# Nanobody edits against small ribosomal subunit protein bS6

The target is small ribosomal subunit protein bS6 from Alphaproteobacteria.

Target sequence: MPYYESVFIARQDVSSSNVEELAGQFQQIVEEYGGRVTKTEHWGLRNLAYRIKKNRKGHYVMFNLDCPPEAVHELERNMRFNEDIIRYLTLRTETLDDNPSVMMERKERKDGRRGGGRGGRRRNE

Starting nanobody, numbered sequentially along the chain: QLQLVESGGGLVQAGGSMRLSCAASRNILGPWAGWHRQAPGKQRELVAKIVIESTTYADSVKGRFTISRDNTKNTVYLQMNSLKVEDTAVYYCAAVDIETKRTYWGQGTQVTVSS

This is the structural model for those sequences.
Amino acid sequence: MPYYESVFIARQDVSSSNVEELAGQFQQIVEEYGGRVTKTEHWGLRNLAYRIKKNRKGHYVMFNLDCPPEAVHELERNMRFNEDIIRYLTLRTETLDDNPSVMMERKERKDGRRGGGRGGRRRNE
Amino acid sequence: QLQLVESGGGLVQAGGSMRLSCAASRNILGPWAGWHRQAPGKQRELVAKIVIESTTYADSVKGRFTISRDNTKNTVYLQMNSLKVEDTAVYYCAAVDIETKRTYWGQGTQVTVSS
């Protein structure tokens, strides 16, 4: 089954407990469509790069997903229409070795997580 | 628009260590960032990525390379230990902007590992 990394940003005035409830609701959707959420990470309330829908901060949550594409479509549909979600993005991921390493670390938990050279200065500004 | 600037590359002997840095032009680096590399005559490949705090590595670098980030500096790092000649490549920083849904790339930094 394909693997995905999905991030949502909830508006800043939602409580931490309500963010956890949203994450649980989204996990249920993934499970109802035959998938699994193999990791959930809360990055907490963070500054946004610019103001989004009157928010200067947002609550970031990430899921690792092991699910069919149909689960992703339904998940993102629910995020799109939820007024507490100001942004979301889901990317398919492939590792050369791996979501077996996620399985090898299942003692862990939410936790084993984590996803464009120096050469002189290529940088400017 | 997001701009990414790599630094830290250069020449190193096999067995040595090197740290690459990638600074983002905005004051918030998004949740997805990573390093790819391209050796001469080969396709660009993912080396490591970080999503929030969750990390993923290519098999060829597991146990030797570590990706990390410092959100206060909008910077992503690649610590490369136990370097091998086959690690010689141009290393590119990449990040995905959640707003535009696009991947942005740095211009790359050369890493050369001599035996």
């Amino acid at each position: 089954m394909p693997y995905y990394e999905s991030v949502f940003i909830a508006r800043q005035d939602v409580s931490s407990s309500n963010v956890e409830e949203l994450a649980g609701q989204f996990q249920q959707i993934v499970e109802e469509y035959g998938g699994r959420v193999t990791k959930t990470e809360h990055w907490g309330l963070r500054n946004l790069a610019y103001r989004i829908k009157k928010n200067r901060k947002g609550h970031y949550v990430m899921f690792n997903l092991d699910c069919p594409p149909e689960a992703v479509h339904e998940l993102e549909r629910n995020m799109r229409f939820n007024e507490d979600i100001i942004r979301y993005l889901t990317l398919r991921t492939e590792t050369l070795d791996d979501n077996p390493s996620v399985m090898m670390e299942r003692k862990e938990r939410k936790d084993g997580r984590r996803g464009g050279g120096r050469g002189g200065r290529r940088r400017n500004e | 628009q997001l701009q990414l600037v790599e630094s830290g590359g250069g020449l190193v002997q096999a067995g040595g260590s090197m740290r690459l840095s990638c600074a983002a032009s905005r004051n918030i680096l998004g949740p997805w960032a990573g390093w790819h590399r391209q050796a001469p005559g080969k396709q660009r490949e993912l080396v490591a990525k970080i999503v929030i705090e969750s990390t993923t590595y290519a098999d060829s670098v597991k146990g030797r390379f570590t990706i990390s980030r410092d959100n206060t500096k909008n910077t992503v790092y690649l610590q490369m230990n136990s370097l091998k000649v086959e690690d010689t490549a141009v290393y590119y920083c990449a990040a995905v902007d959640i707003e535009t849904k696009r991947t942005y790339w740095g211009q790359g930094t050369q890493v050369t590992v001599s035996s």

Nothing here is measured in an assay: all structures and effects on binding are a model's predictions.

## CDR3

Round 1. Binder Asp97 only grazes target Leu89. Is predicted binding worse after changing aspartate 97 to serine?

Prediction: No, it is far better, and this variant becomes the parent, the design on which further edits are made. Ser97 also only grazes Leu89, but the pose shifts: binder Ile98 gains contact with target Arg87, while binder Glu99 loses its salt bridge to it. A small, uncharged residue may help the loop settle.

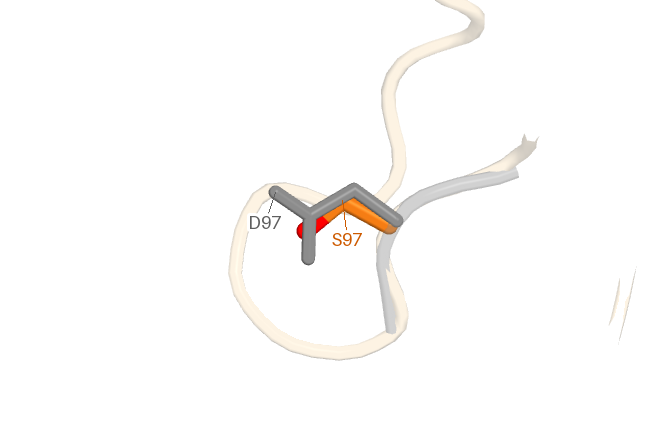
Aspartate 97 to serine, with the old side chain gray and the new orange; target residues, blue in close-ups, are too distant to appear here. These views use one predicted model apiece and draw its polar contacts as dashes; the discussion ignores those that don't recur across predictions.

## CDR1 and CDR2

Round 2. Binder Ile28 rests against target loop residues Leu48 and Ala49. In modelled binding, is isoleucine 28 to alanine an improvement or a regression?

Prediction: A large regression. Ala28 reaches only Ala49, and in the shifted pose binder Ser54 loses its backbone hydrogen bond to target Glu41. Giving up hydrophobic contact with nothing to replace it is the likely cost.

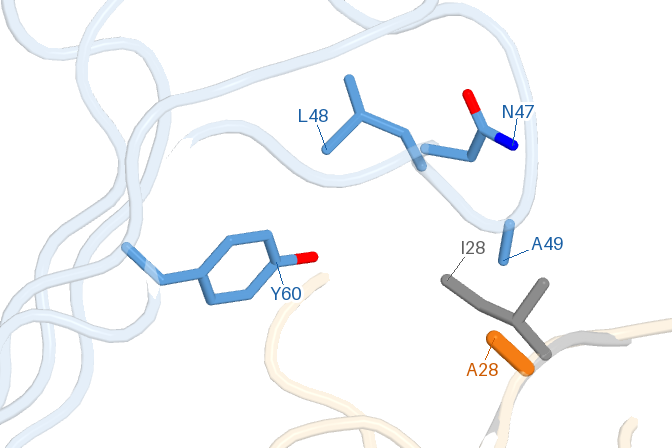
Isoleucine 28 to alanine, beside target Leu48 and Ala49.

Round 3. Binder Ser54 hydrogen-bonds to target Glu41 and Asp97. Does predicted binding get better or worse when serine 54 to arginine accompanies isoleucine 28 to alanine?

Prediction: Worse than the parent, most likely. Ala28 merely brushes target Tyr50. Arg54 forms a salt bridge with target Glu41 and meets Met62, but lies near the target's positive Lys39. The loss is smaller than with Ala28 alone, so arginine may partly compensate.

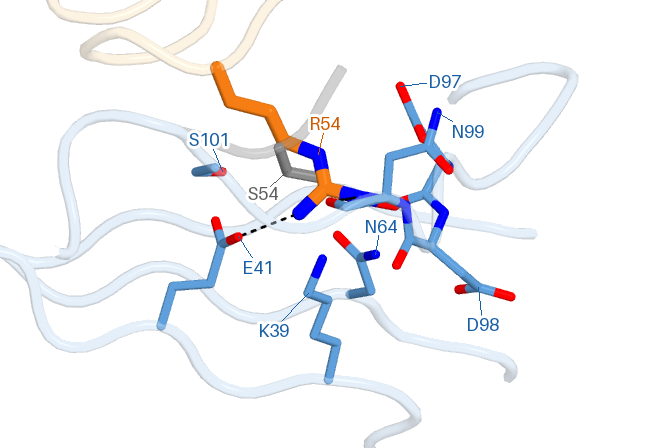
Serine 54 to arginine, near target Lys39, Glu41 and Asp97.

Round 4. Binder Thr56 lies at the fringe of target Thr95 and Asp97. Is the nanobody expected to bind worse after threonine 56 to serine?

Prediction: Yes, far worse. Ser56 keeps the same faint contacts, which do not explain the drop. Binder Ser54 loses its backbone bond to target Glu41, so threonine's branched side chain may help hold CDR2 in shape.

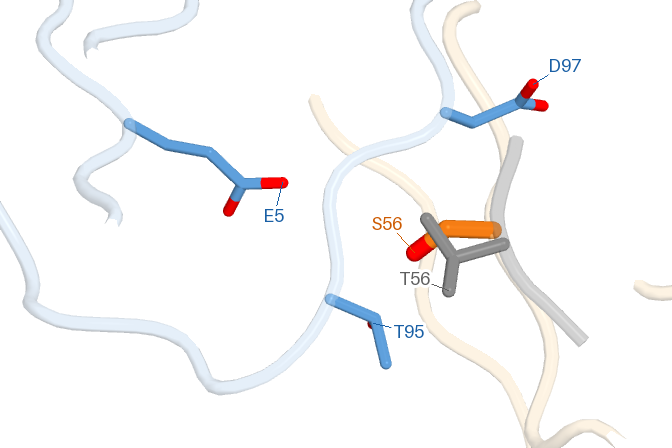
Threonine 56 to serine, with target Glu5, Thr95 and Asp97.

Round 5. Binder Asn27 hardly reaches target Ala49. Is asparagine 27 to tyrosine a predicted improvement or regression in binding?

Prediction: A regression. The ring lies against target Ala49 and Tyr50, but binder Ile28 comes away from target Leu48. The new packing seems to be worth less than the contact it displaces.

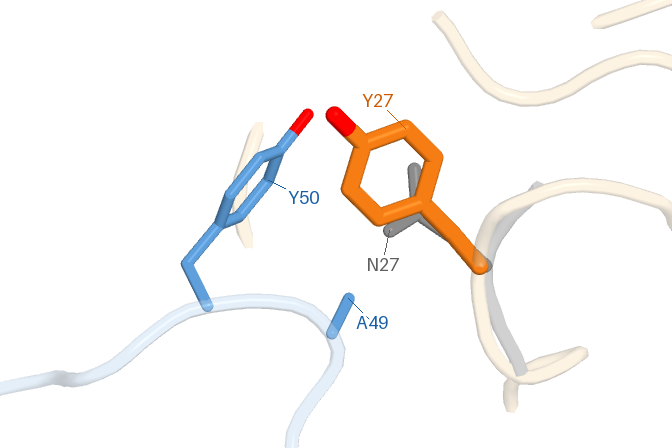
Asparagine 27 to tyrosine near target Ala49 and Tyr50, with the parent overlaid on the new pose.

Round 6. Binder Ile28 contacts target Leu48 and Ala49. Does modelled binding get worse or better with isoleucine 28 to leucine?

Prediction: Probably worse. Leu28 touches the same pair, so the contacts offer no explanation. The pose does move, perhaps because leucine branches farther from the backbone.

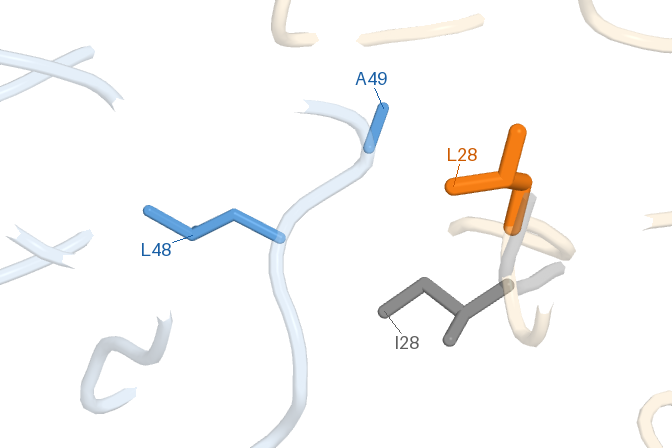
Isoleucine 28 to leucine beside target Leu48 and Ala49, with the parent overlaid on the new pose.

Round 7. Binder Ser54 bonds to the target's acidic Glu41 and Asp97. Does serine 54 to tyrosine give a worse predicted binder than the parent?

Prediction: Yes, a much worse one. The variant cannot be placed reliably on the target, so its contacts are unknown. A rigid ring may not fit where serine or flexible arginine can.

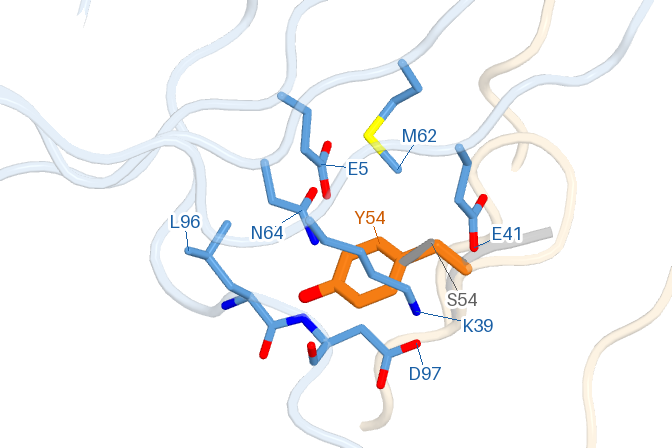
Serine 54 to tyrosine, superimposed on the parent's pose near target Lys39, Glu41 and Asp97.

Round 8. Binder Asn27 skims target Ala49, while binder Pro31 sits against target Val7, Trp43 and Tyr60. For computed binding, is asparagine 27 to serine plus proline 31 to aspartate an improvement or a regression?

Prediction: A large regression, with no trustworthy pose. Putting a charge against that hydrophobic patch is a plausible cause, but neither edit is tested alone.

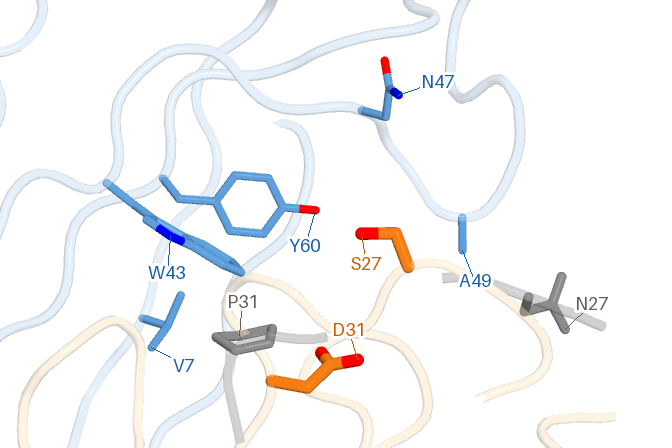
Asparagine 27 to serine and proline 31 to aspartate, superimposed on the parent's pose near target Val7, Trp43, Ala49 and Tyr60.

Round 9. Binder Leu29 makes only glancing contact with target Trp43. Is binding expected to get better or worse with leucine 29 to glutamine?

Prediction: Far worse, most likely. Gln29 reaches the target's Ala49, Tyr50 and Ile52, but binder Ile28 loses target Leu48 and Ala49, and binder Pro31 loses target Trp43. A polar amide is probably poor cover for this largely hydrophobic loop.

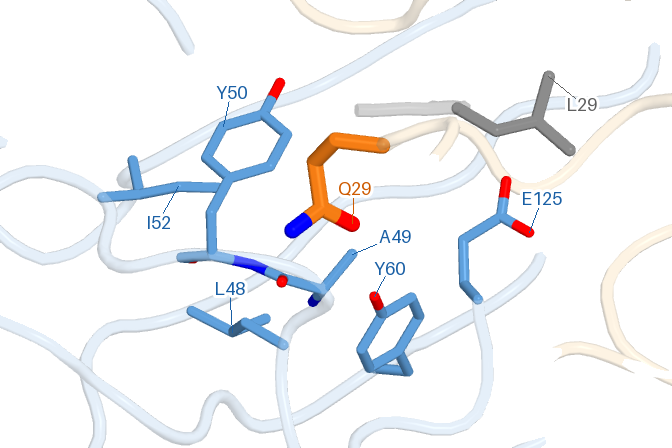
Leucine 29 to glutamine, among target Leu48, Ala49, Tyr50 and Ile52.

Round 10. Binder Ile52 leans on target Trp43 and Met62, and binder Thr55 makes a backbone hydrogen bond to target Asp97. Is predicted binding worse after isoleucine 52 to glutamine and threonine 55 to lysine?

Prediction: Yes, by a wide margin. Gln52 trades target Trp43 for Glu41, Lys55 scarcely reaches target Asp97 and Asp98, and binder Ser54 loses its backbone bond to Glu41. Lost hydrophobic packing may be responsible, though this round cannot separate the edits.

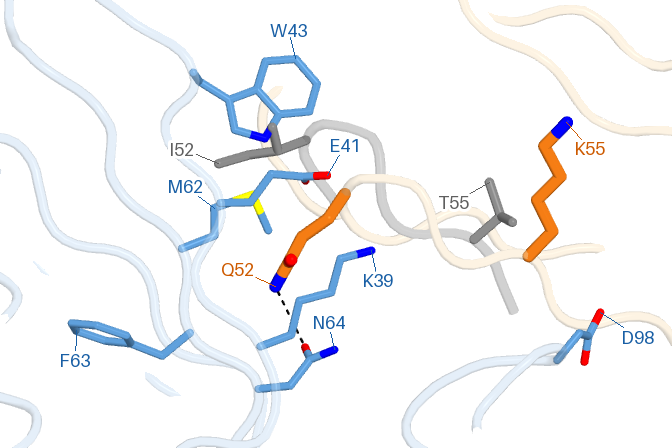
Isoleucine 52 to glutamine and threonine 55 to lysine, with target Glu41, Trp43, Met62 and Asp98.

Round 11. Given binder Thr55's bond to target Asp97, does threonine 55 to lysine alone improve modelled binding or set it back?

Prediction: Neither; it performs on par, and the parent stays. Lys55 keeps the backbone bond, which needs no particular side chain. This points to Gln52 as the main liability in round 10.

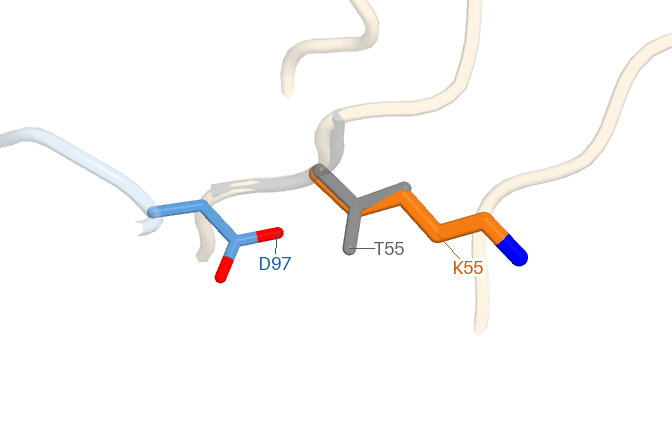
Threonine 55 to lysine, beside target Asp97.

Round 12. Binder Ile28 covers target Leu48 and Ala49, and binder Gly30 just reaches target Trp43. Does predicted binding get worse or better with isoleucine 28 to alanine plus glycine 30 to leucine?

Prediction: Better, most likely, and both edits join Ser97 in the new parent. Ala28 only brushes the target, and Leu30 has no lasting contact. Instead, binder Leu29 now nestles against target Leu48, Ala49, Tyr50 and Ile52. Binder Pro31 gives up target Trp43 and Tyr60, and binder Ile52 leaves target Met62.

Since Ala28 alone fares badly, Leu30 appears to make the difference in this pairing. Replacing flexible glycine may reshape CDR1 so that Leu29 takes over from Ile28.

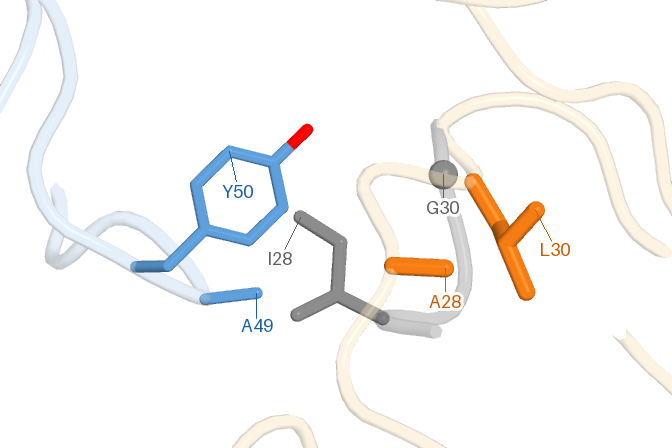
Isoleucine 28 to alanine and glycine 30 to leucine near target Ala49 and Tyr50, with the previous parent overlaid on the new pose.

## CDR3 and CDR1

Round 13. Binder Ser97 grazes target Leu89, while binder Ile98 fits against target Val7, Ile9, Arg87, Tyr88 and Leu89. Is the nanobody expected to bind worse after serine 97 to isoleucine and isoleucine 98 to methionine?

Prediction: Yes, far worse. Ile97 makes no stable contact, and Met98 loses target Arg87. Binder Leu29, Pro31 and Lys49 also lose their respective links to target Leu48, Val7 and Thr93. Either edit could be unseating the wider interface.

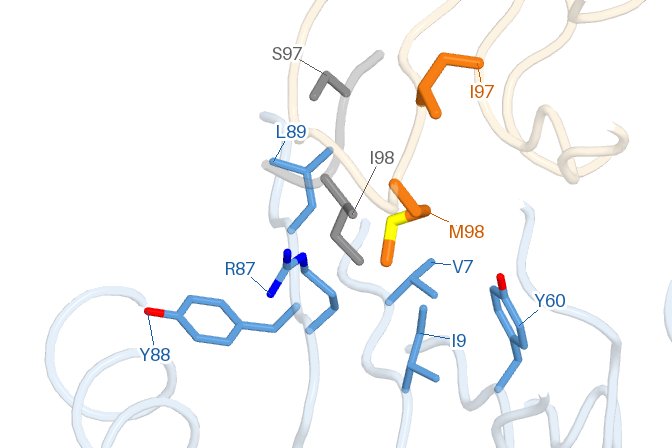
Serine 97 to isoleucine and isoleucine 98 to methionine, with target Val7, Ile9, Arg87, Tyr88 and Leu89.

Round 14. Binder Leu29 now occupies the target loop around Leu48 and Tyr50. In predicted binding, is leucine 29 to isoleucine an improvement or a regression?

Prediction: A large regression. Ile29 lies against target Trp43 and Arg46 instead, and binder Glu53 loses its salt bridge to Arg46. Branching next to the backbone may disfavor the conformation that reaches the loop.

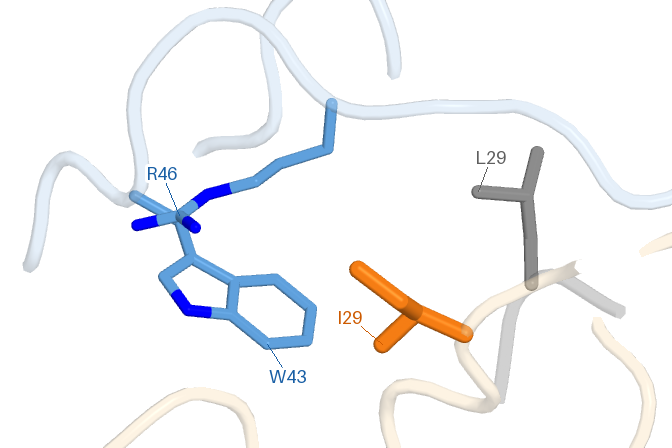
Leucine 29 to isoleucine near target Trp43 and Arg46, with the parent overlaid on the new pose.

Round 15. Starting from the same loop contacts, does computed binding get better or worse on changing binder leucine 29 to phenylalanine?

Prediction: Much worse, most likely. Phe29 also leaves the loop, settling on target Trp43, Arg46 and Tyr60, while binder Pro31 and Ile52 both lose target Val7. The site apparently needs leucine's shape as well as its hydrophobicity.

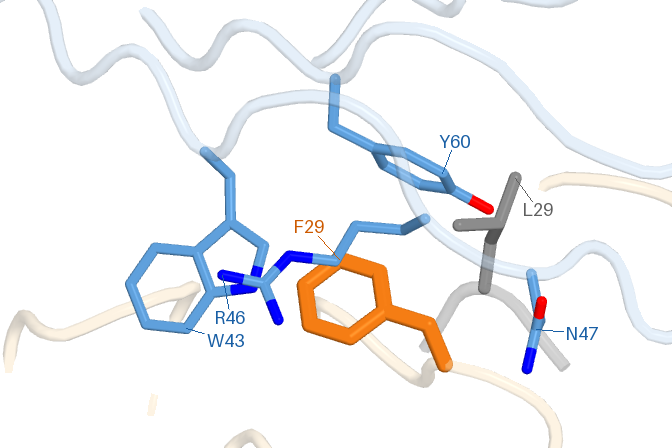
Leucine 29 to phenylalanine near target Trp43, Arg46 and Tyr60, with the parent overlaid on the new pose.

Round 16. Binder Ser97 has only marginal contact with target Leu89. Is modelled binding worse than the parent's after serine 97 to lysine?

Prediction: Yes, it is worse. Lys97 finds no consistent partner, binder Ile98 loses target Ile9, and binder Glu99 loses its packing against target Tyr50. Position 97 seems to act through its neighbors, with small, neutral serine placing them best.

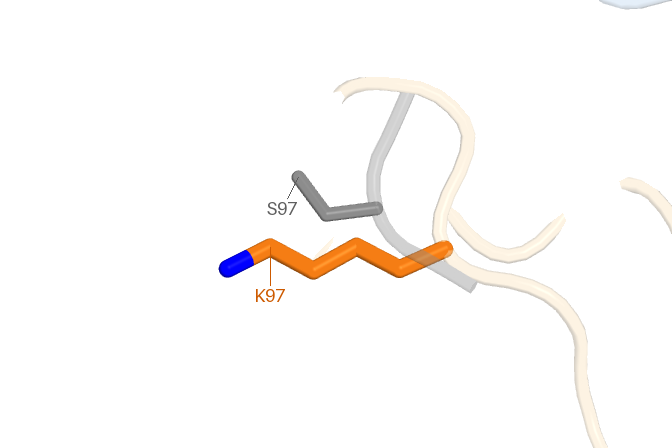
Serine 97 to lysine, with no target residue near enough to show.

## The target's strands

Round 17. Binder Glu53 touches target Trp43 and forms a salt bridge with target Arg46, while binder Val96 meets target Leu91. Is glutamate 53 to valine plus valine 96 to phenylalanine a predicted gain or loss in binding?

Prediction: A large loss. The nanobody adopts a different pose, with Val53 on target Met62 and Ser101, and Phe96 on target Leu89. The missing charge, the bulky ring or both could be responsible.

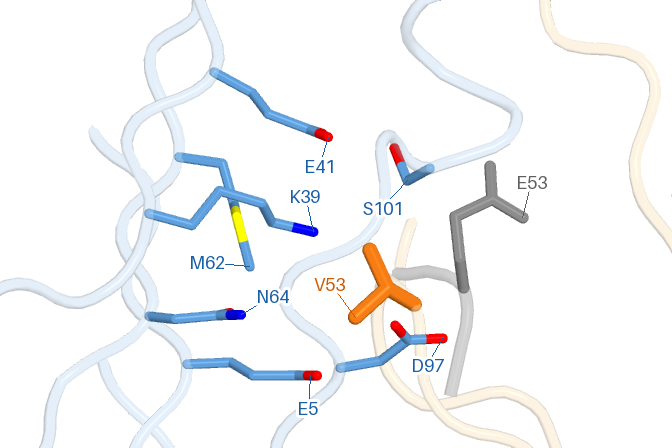
Glutamate 53 to valine near target Met62 and Ser101, with the parent overlaid on the new pose.

Round 18. Binder Ile52 lies against target Val7, Trp43 and Tyr60. Is binding expected to get worse or better with isoleucine 52 to leucine?

Prediction: Most likely neither, so the parent keeps isoleucine. Leu52 retains target Trp43 and Tyr60 and exchanges Val7 for Val61 and Met62. Nearby, CDR2 gains hydrogen bonds but loses some packing. This patch seems to accept either aliphatic shape.

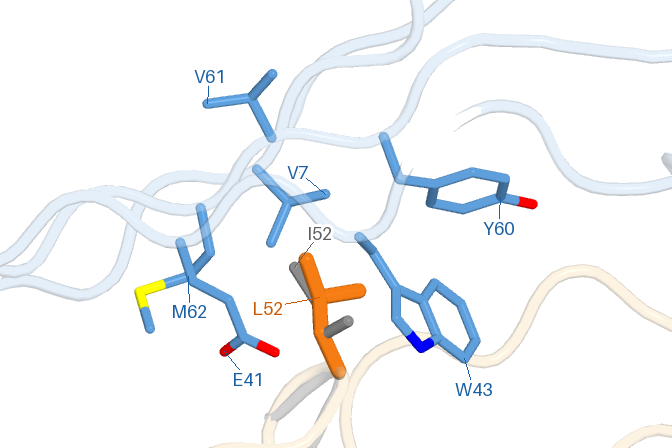
Isoleucine 52 to leucine near target Trp43, Tyr60, Val61 and Met62, with the parent overlaid on the new pose.

Round 19. Binder Lys49 has a salt bridge to target Glu5 and a hydrogen bond to target Thr93, while binder Glu53 pairs with target Arg46. Is predicted binding worse after lysine 49 to arginine and glutamate 53 to alanine?

Prediction: Yes, it is worse. In a different pose, Arg49 only skims target Leu91 and Arg92, while Ala53 makes a backbone bond to target Glu5 and touches target Asp97. Losing both salt bridges is a likely cause, though neither edit is isolated.

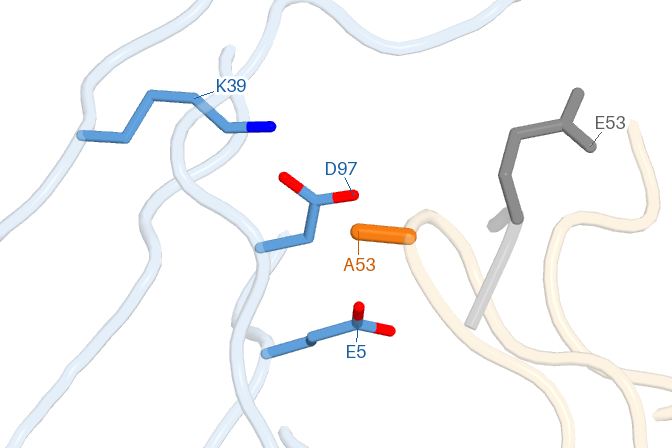
Glutamate 53 to alanine near target Glu5, Lys39 and Asp97, with the parent overlaid on the new pose.

## The whole interface

The best design is the round 12 variant, predicted to bind far better than the start. It carries aspartate 97 to serine, isoleucine 28 to alanine and glycine 30 to leucine.

Final sequence: QLQLVESGGGLVQAGGSMRLSCAASRNALLPWAGWHRQAPGKQRELVAKIVIESTTYADSVKGRFTISRDNTKNTVYLQMNSLKVEDTAVYYCAAVSIETKRTYWGQGTQVTVSS

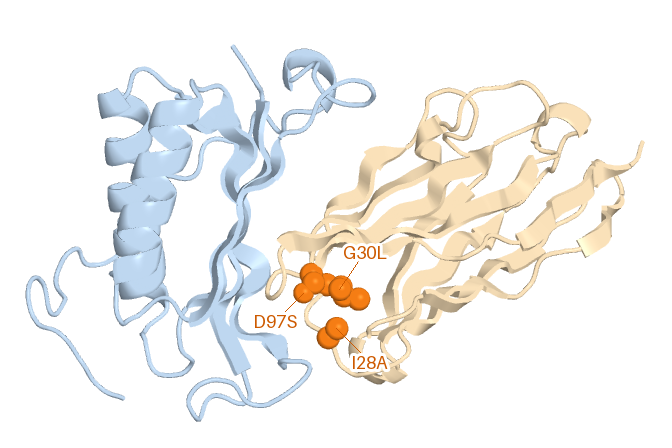
The final complex, with the target pale blue, the binder pale orange and side chains that differ from the start as orange spheres.

The predictions favor hydrophobic side chains across the target's strands and adjoining loop. Binder Leu29 covers target Leu48, Ala49, Tyr50 and Ile52. Isoleucine or leucine at binder position 52 meets target Trp43 and Tyr60, and binder Ile98 spans target Val7, Ile9 and Arg87 through Leu89. Binder Pro31, Trp32, Val51 and Val96 add packing around target Val7, Met62, Leu89 and Leu91, though none is edited alone.

Complementary polar groups surround this core in the model: binder Lys49, Glu53 and Glu99 pair with target Glu5, Arg46 and Arg87 respectively, and binder Ser54 hydrogen-bonds to target Glu41. The predictions also favor binder residues that hardly touch the target and probably shape the loops: Ser97, Thr56, and Leu30 together with Ala28.

On the binder, they argue against glutamine, isoleucine or phenylalanine at 29, tyrosine at 27 or 54, a charge at 97, probably glutamine at 52, and trimming Ile28 unless another hydrophobic side chain takes its place on the target loop.